Side-chain changes in a minibinder designed against TraM

The target was the transcriptional regulator TraM from Pseudomonadota.

Target sequence: MGYERNDTATDIDLRPIIGLLSNEPEQVVEILTVGAIKKHRTLVDRAERMFQVAHAGDRSDEKEPSDAHLAYLEATIEMHAQMSALTTLLNILGRTPKV

Starting binder sequence: GMTREEIEREIEEIVALVGEAVEERVPPELKEMMASAVRNIASAQSENMIRVLRRVYAALMDPGGNPGQILIDAHRGKQEALDADAEEQQ

Modelled complex:
């Protein structure tokens, strides 16, 4: 039965990843999880860089989107989307692997 | 260290505080991303994640805090806490 909360309107859909990995040995899931942790590290670093570039100086007169602003949005979206997959992998694995 | 019951209680308490801060201080376009990050951090149920959540709360309550930066810092904090949790399981 699990938990029941009605906060799922825009929640990540975990079932595709759970289904994909349902018959995989723990060692395979661990390898994927380690890779996802490393990927998350990279995505956080990139989002930080793009955030700092996009928010450098006073931007009170924003007339149109800059390339820096678009890069920041893209990095943030990617970081968020990948975090969902990482969290799913950690839940499937049931422990935090050493990277 | 903390017991499992203490971790669960502390997580529940800090998540509630962070949730209120998100509603009051985070602009609409970032509210759901921030809430999702908080939920993901809390799901790990560890002392290191409690420290991350407390830091997020403090940053949200800081009048000079930037929600975009706080979101990025939450993700970095989670990464650091995962590393620390892995070391402690050795």
């Amino acid at each position: 039965m699990g938990y029941e909360r009605n906060d799922t309107a825009t929640d990540i859909d975990l079932r595709p990843i759970i289904g994909l990995l349902s018959n995989e040995p723990e060692q395979v899931v661990e390898i994927l999880t380690v890779g996802a942790i490393k990927k998350h590290r990279t995505l956080v670093d990139r989002a930080e860089r793009m955030f700092q570039v996009a928010h450098a100086g006073d931007r009170s007169d924003e007339k149109e989107p800059s390339d820096a602003h678009l890069a920041y949005l893209e990095a943030t979206i990617e970081m968020h989307a990948q975090m969902s997959a990482l969290t799913t992998l950690l839940n499937i694995l049931g422990r935090t692997p050493k990277v | 260290g903390m017991t499992r019951e203490e971790i669960e209680r502390e997580i529940e308490e800090i998540v509630a505080l962070v949730g209120e801060a998100v509603e009051e201080r985070v602009p609409p376009e970032l509210k759901e991303m921030m809430a999702s990050a908080v939920r993901n951090i809390a799901s790990a149920q560890s002392e290191n994640m409690i420290r991350v959540l407390r830091r997020v709360y403090a940053a949200l309550m800081d009048p000079g805090g930037n929600p975009g930066q706080i979101l990025i810092d939450a993700h970095r904090g989670k990464q650091e806490a995962l590393d620390a949790d892995a070391e402690e399981q050795q």

All structures and effects on binding described here were inferred by computation, and none was measured.

The first variant carried Ile72Lys in binder helix 4, and its predicted effect was strongly negative. Ile72 had rested against target Ala47, Glu48 and Phe51, whereas the lysine variant could not be placed reliably on the target. Although lysine might have paired with Glu48, this patch probably needed a nonpolar side chain against the Phe51 ring.

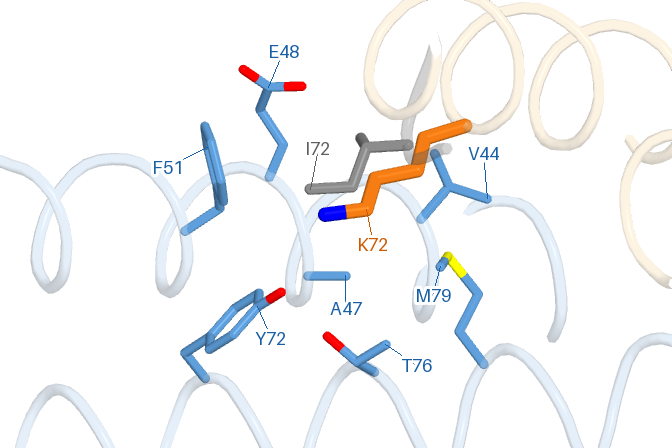
Ile72Lys overlaid on the baseline pose, with the old side chain gray, the new one orange and target residues, including Ala47, Glu48 and Phe51, blue. Throughout, dashed lines are the polar contacts of just the one model drawn; the description keeps to bonds found in a majority of the models.

Arg76Met, one turn further along helix 4, came out far behind the baseline in the prediction. The arginine had lain against target Val44 and formed a salt bridge with Asp45. With methionine, no dependable binding geometry emerged, suggesting that a long nonpolar chain could not substitute for the charge pairing.

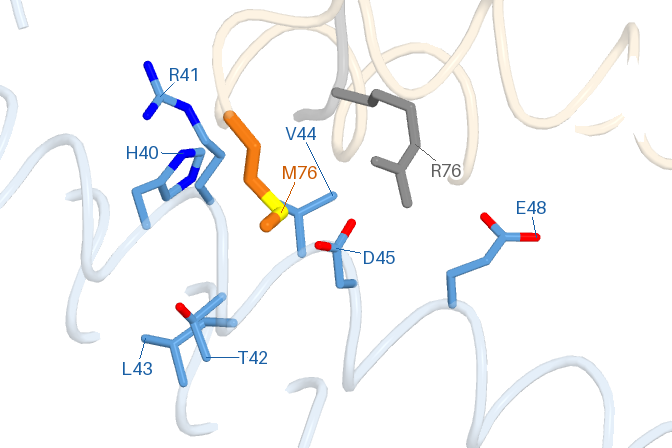
Arg76Met overlaid on the baseline pose, near target Val44, Asp45 and Glu48.

Gly68Asn+Gln89Glu was predicted to destabilize the complex. In helix 4, Gly68 had only grazed target Phe51 and Tyr72, while asparagine packed against both and hydrogen-bonded to Tyr72. Binder loop residue 89 lost its faint contact with target Arg95 and Thr96, and binder His75 lost its hydrogen bond to target His40. These losses may have outweighed the gains, but neither change was tested alone.

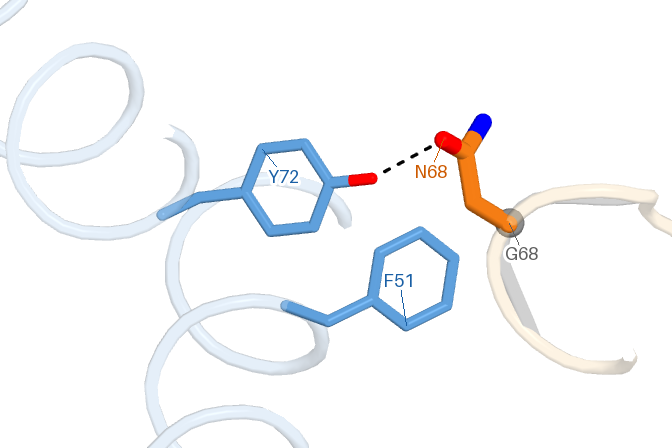
Gly68Asn beside target Phe51 and Tyr72.

For Met33Thr+Gly68Ile, the predicted effect was sharply negative. Met33, in helix 2, had covered target Thr76 and His80, and the variant yielded no trustworthy complex. Threonine may have been too short to fill that space, or isoleucine too bulky beside target Phe51 and Tyr72.

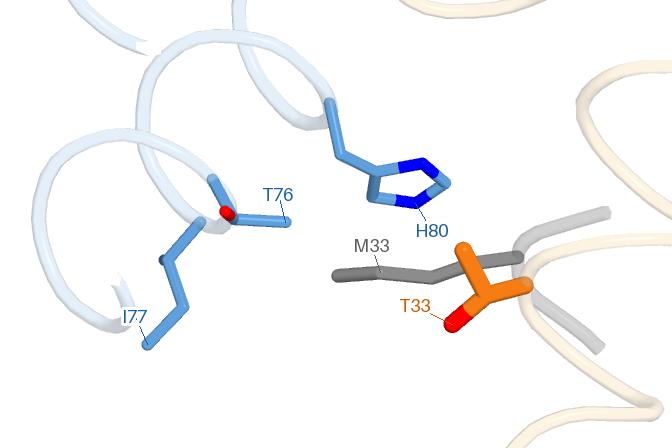
Met33Thr overlaid on the baseline pose, near target Thr76, Ile77 and His80.

Gln79Gly+Asp83Leu, both in helix 4, came out ahead in the prediction and became the baseline. Gln79 had hydrogen-bonded to the backbone of target Ile37 and leaned on Arg41, whereas glycine merely brushed target His40. Leu83 exchanged a salt bridge with Arg41 for nonpolar contact with target Val99. Nearby, binder Lys78 gained packing against target Met83, and binder His75 now bonded to His40 through its backbone. Removing the glutamine may have let the helix settle while leucine added hydrophobic contact, although the two contributions could not be separated.

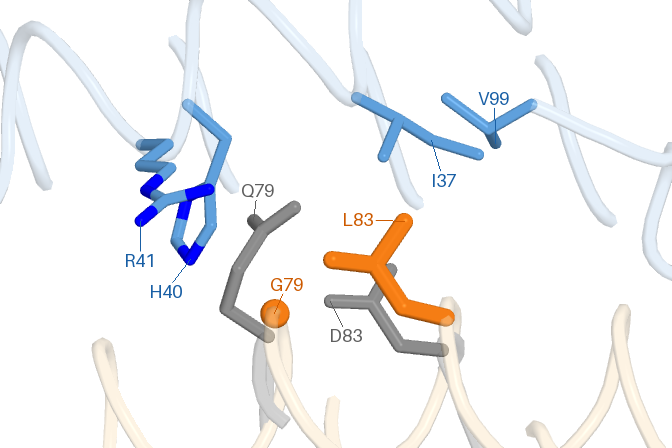
Gln79Gly+Asp83Leu among target Ile37, His40, Arg41 and Val99.

Against this baseline, Gln69Tyr+Gly79Ala had a negative predicted effect. Gln69, in helix 4, had hydrogen-bonded to target Glu48 and Gln52 while touching Phe51. Tyrosine packed against Glu48 and Phe51 but made neither bond. Ala79 reached target Arg41, and the recently gained contacts of binder His75 and Lys78 disappeared. Either the missing hydrogen bonds or the added methyl group could have been responsible.

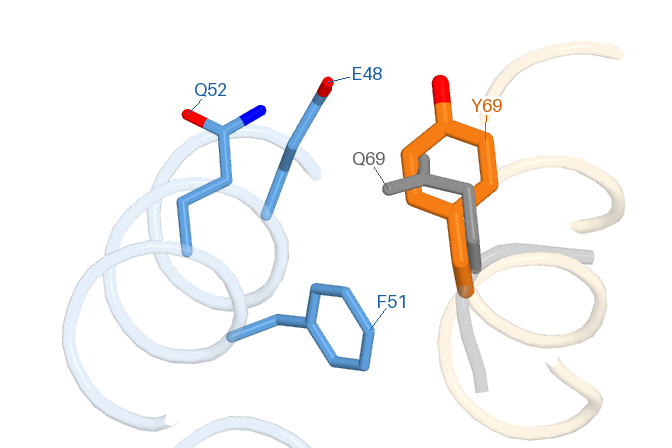
Gln69Tyr beside target Glu48, Phe51 and Gln52.

Ala44Gln, in helix 2, was predicted to destabilize the complex severely. The alanine had made no consistent contact with the target, yet the variant had no reliable bound arrangement. The contacts did not explain this, though a larger side chain might have disturbed the binder's own packing.

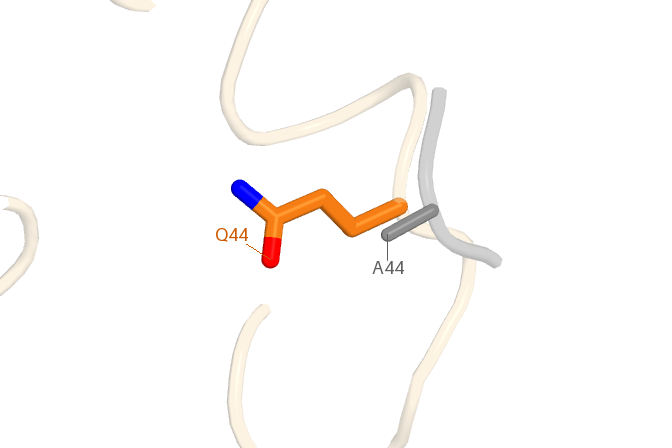
Ala44Gln overlaid on the baseline pose, with no target residue close enough to draw.

The helix 2 pair Met33Ser+Ala37Val fell behind the baseline in the prediction. Serine still touched target His80, and valine firmed up a marginal contact with target Met83. However, binder Lys78 lost its packing on Met83, and binder His75 traded its backbone bond to target His40 for the earlier kind. Valine may have competed for room at Met83, or serine may have buried less surface than methionine.

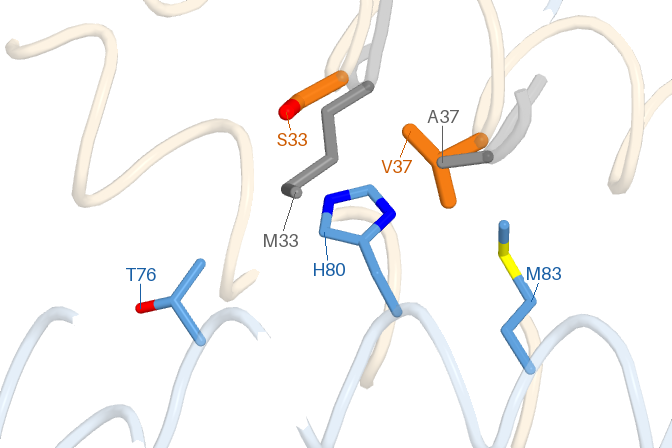
Met33Ser+Ala37Val near target Thr76, His80 and Met83.

The predicted effect of Lys78Arg+Leu83Ser was strongly negative. Lys78 had lain along target Met83 and hydrogen-bonded to Thr87, while Leu83 had covered target Val99. The variant could not be positioned with confidence. Arginine kept the charge but had a broader tip that may have fitted poorly, and serine removed a hydrophobic side chain, so either could have contributed.

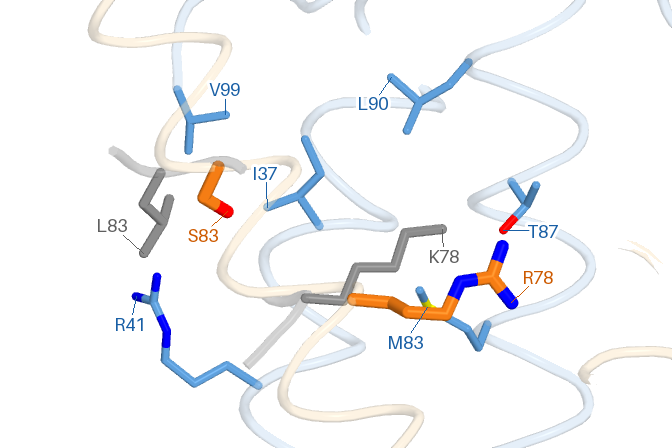
Lys78Arg+Leu83Ser near target Met83, Thr87 and Val99.

Gln69Glu was predicted to destabilize the complex. Glutamate preserved the contact with target Phe51 but lost the hydrogen bonds to Glu48 and Gln52, and it placed a negative charge beside Glu48. Binder Arg76 also lost a salt bridge to Glu48, and Lys78 came away from target Met83. Because glutamine and glutamate are nearly identical in shape, charge repulsion and the loss of a hydrogen-bond donor were the likely causes.

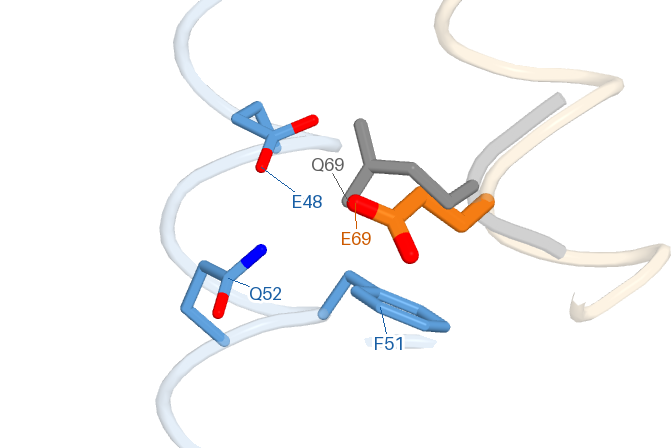
Gln69Glu beside target Glu48, Phe51 and Gln52.

With Gly19Leu in helix 1, the design came out far behind in the prediction. Neither residue engaged the target consistently, and the only contact gained was between binder Leu83 and target Ile37. The interface thus offered no explanation, although leucine may have crowded the binder's fold.

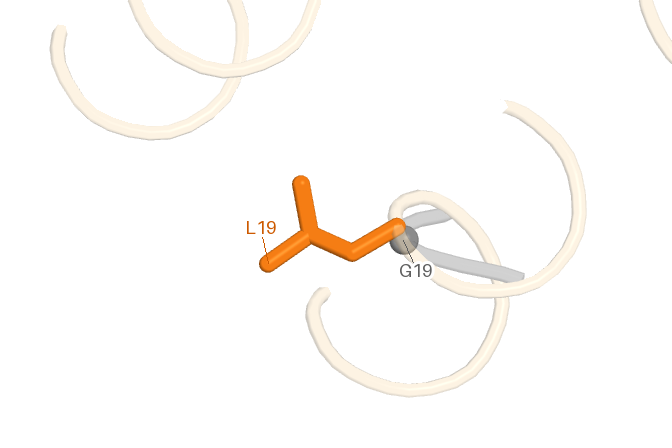
Gly19Leu with the baseline binder overlaid on the new pose and no target residue close enough to draw.

Ile72Ser had a large negative predicted effect. In the baseline, isoleucine packed against target Glu48 and Phe51, and with serine no convincing complex was obtained. A small polar residue had now fared as poorly as a long charged one, supporting the inference that this position needed nonpolar bulk.

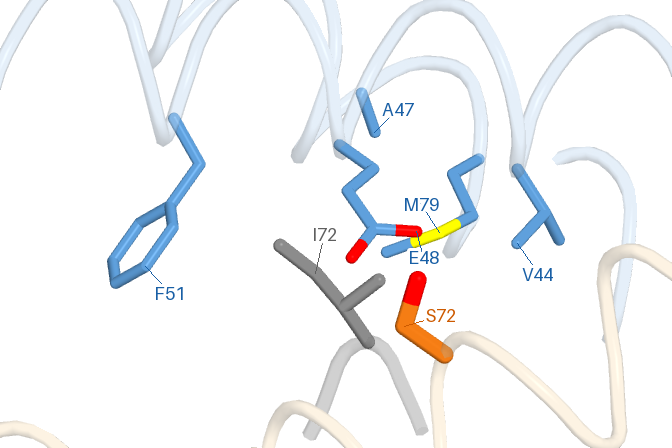
Ile72Ser overlaid on the baseline pose, near target Ala47, Glu48 and Phe51.

Arg39Met+Leu82Phe was predicted to destabilize the complex greatly. Arg39, in helix 2, had formed a salt bridge with target Asp11, and Leu82, in helix 4, had sat against target Leu90. The variant's placement was left uncertain. Methionine could not supply the charge, and the rigid phenyl ring may not have fitted where leucine had, but their shares of the loss were unknown.

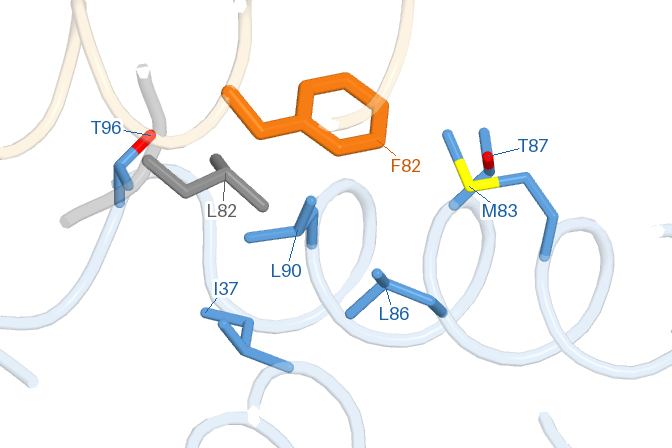
Leu82Phe among target Ile37, Leu86, Leu90 and Thr96.

Lys78Phe came out far ahead in the prediction and was carried into the baseline. Lysine had touched target Met83 and hydrogen-bonded to Thr87, whereas phenylalanine gave up that bond and packed against both Met83 and Leu86. Binder Ile41 also gained contact with Met83, as did binder Ala86 with target Thr96. Binder His75 again bonded to target His40 through its side chain instead of its backbone, and Gln69 lost its bond to target Gln52. An aromatic ring probably suited this hydrophobic surface better than a charged amine, which is costly to withdraw from water.

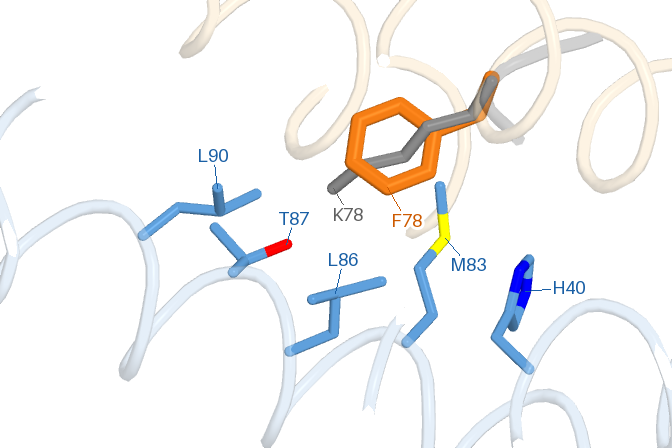
Lys78Phe beside target Met83, Leu86 and Thr87.

The predicted effect of Glu32Leu, in helix 2, was essentially neutral, and the baseline was retained. Glutamate had touched target Asn6 and Thr10, while leucine made no lasting contact. Binder Gln69 regained its bond to target Gln52. The lost contacts either mattered little or were offset by that bond.

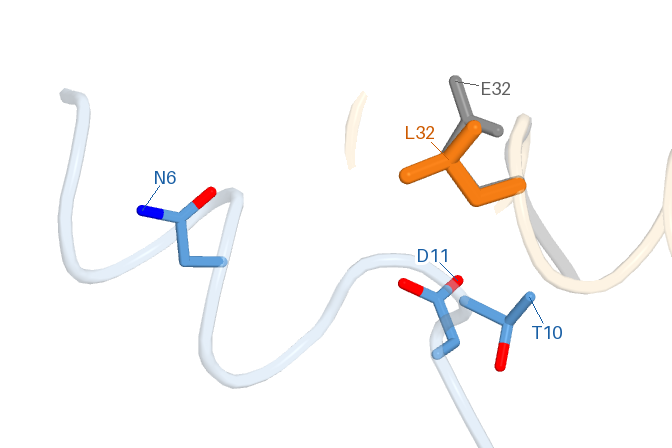
Glu32Leu near target Asn6, Thr10 and Asp11.

Ser36Arg+Leu82Pro fell far behind in the prediction. In helix 2, arginine packed against target His80, which serine had scarcely reached. Leu82 had contacted target Ile37, Leu90 and Thr96, of which proline kept only Ile37. The binder shifted on the target, bringing its Phe78 against target Thr87 and taking its Ala86 away from Thr96. Proline lacks the backbone hydrogen-bond donor that a helix uses and may have distorted helix 4, although a cost from arginine could not be excluded.

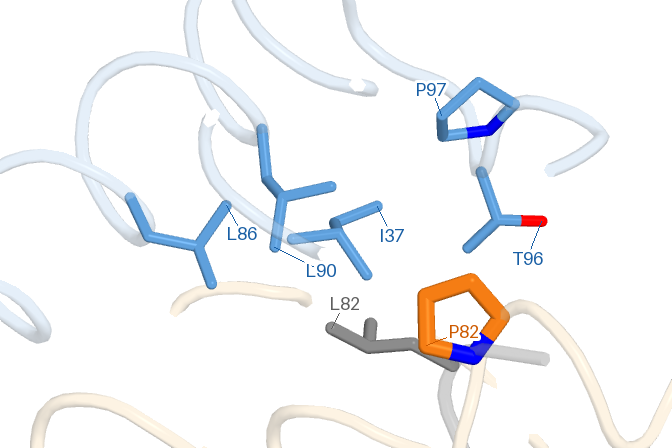
Leu82Pro near target Ile37, Leu90 and Thr96.

The best design overall carried Lys78Phe+Gln79Gly+Asp83Leu. It came out far ahead of the starting binder in the prediction, and its interface was modelled with confidence.

Final binder sequence: GMTREEIEREIEEIVALVGEAVEERVPPELKEMMASAVRNIASAQSENMIRVLRRVYAALMDPGGNPGQILIDAHRGFGEALLADAEEQQ

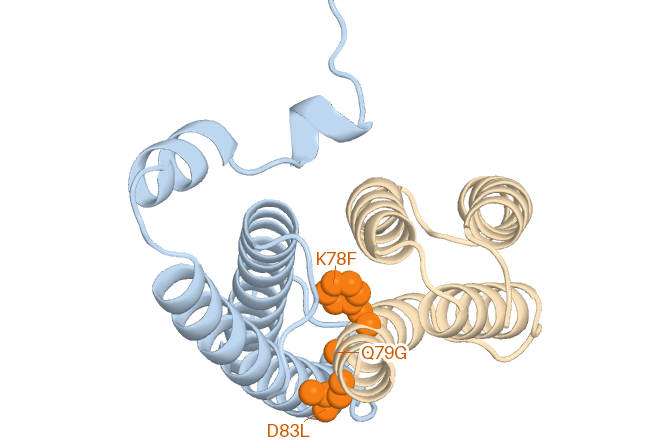
The whole final complex, with the target pale blue, the binder pale orange and the changes Lys78Phe+Gln79Gly+Asp83Leu as orange spheres.

Taken together, the predictions favored a binder that met TraM mainly through a largely hydrophobic face of helix 4. Single changes gave the clearest support to an aromatic ring at position 78 against target Met83 and Leu86, and to nonpolar bulk at 72 against target Phe51. They also favored arginine at 76 opposite target Asp45 and Glu48, and a neutral hydrogen-bond donor at 69 beside Glu48. Paired changes gave less direct support to glycine at 79, leucine at 82 against target Leu90, and leucine at 83 against target Val99. Binder His75, which bonded to target His40, was never varied. Helix 2 supplied a second surface, with Met33 on target Thr76 and His80, Arg39 bonded to target Thr10, and Ala37, Asn40 and Ile41 around target Met83.

The predictions disfavored polar residues at binder position 72, loss of the positive charge at 76, a negative charge at 69 and, probably, proline within helix 4. They also weighed against enlarging binder Gly19 or Ala44, even though neither made steady contact with the target.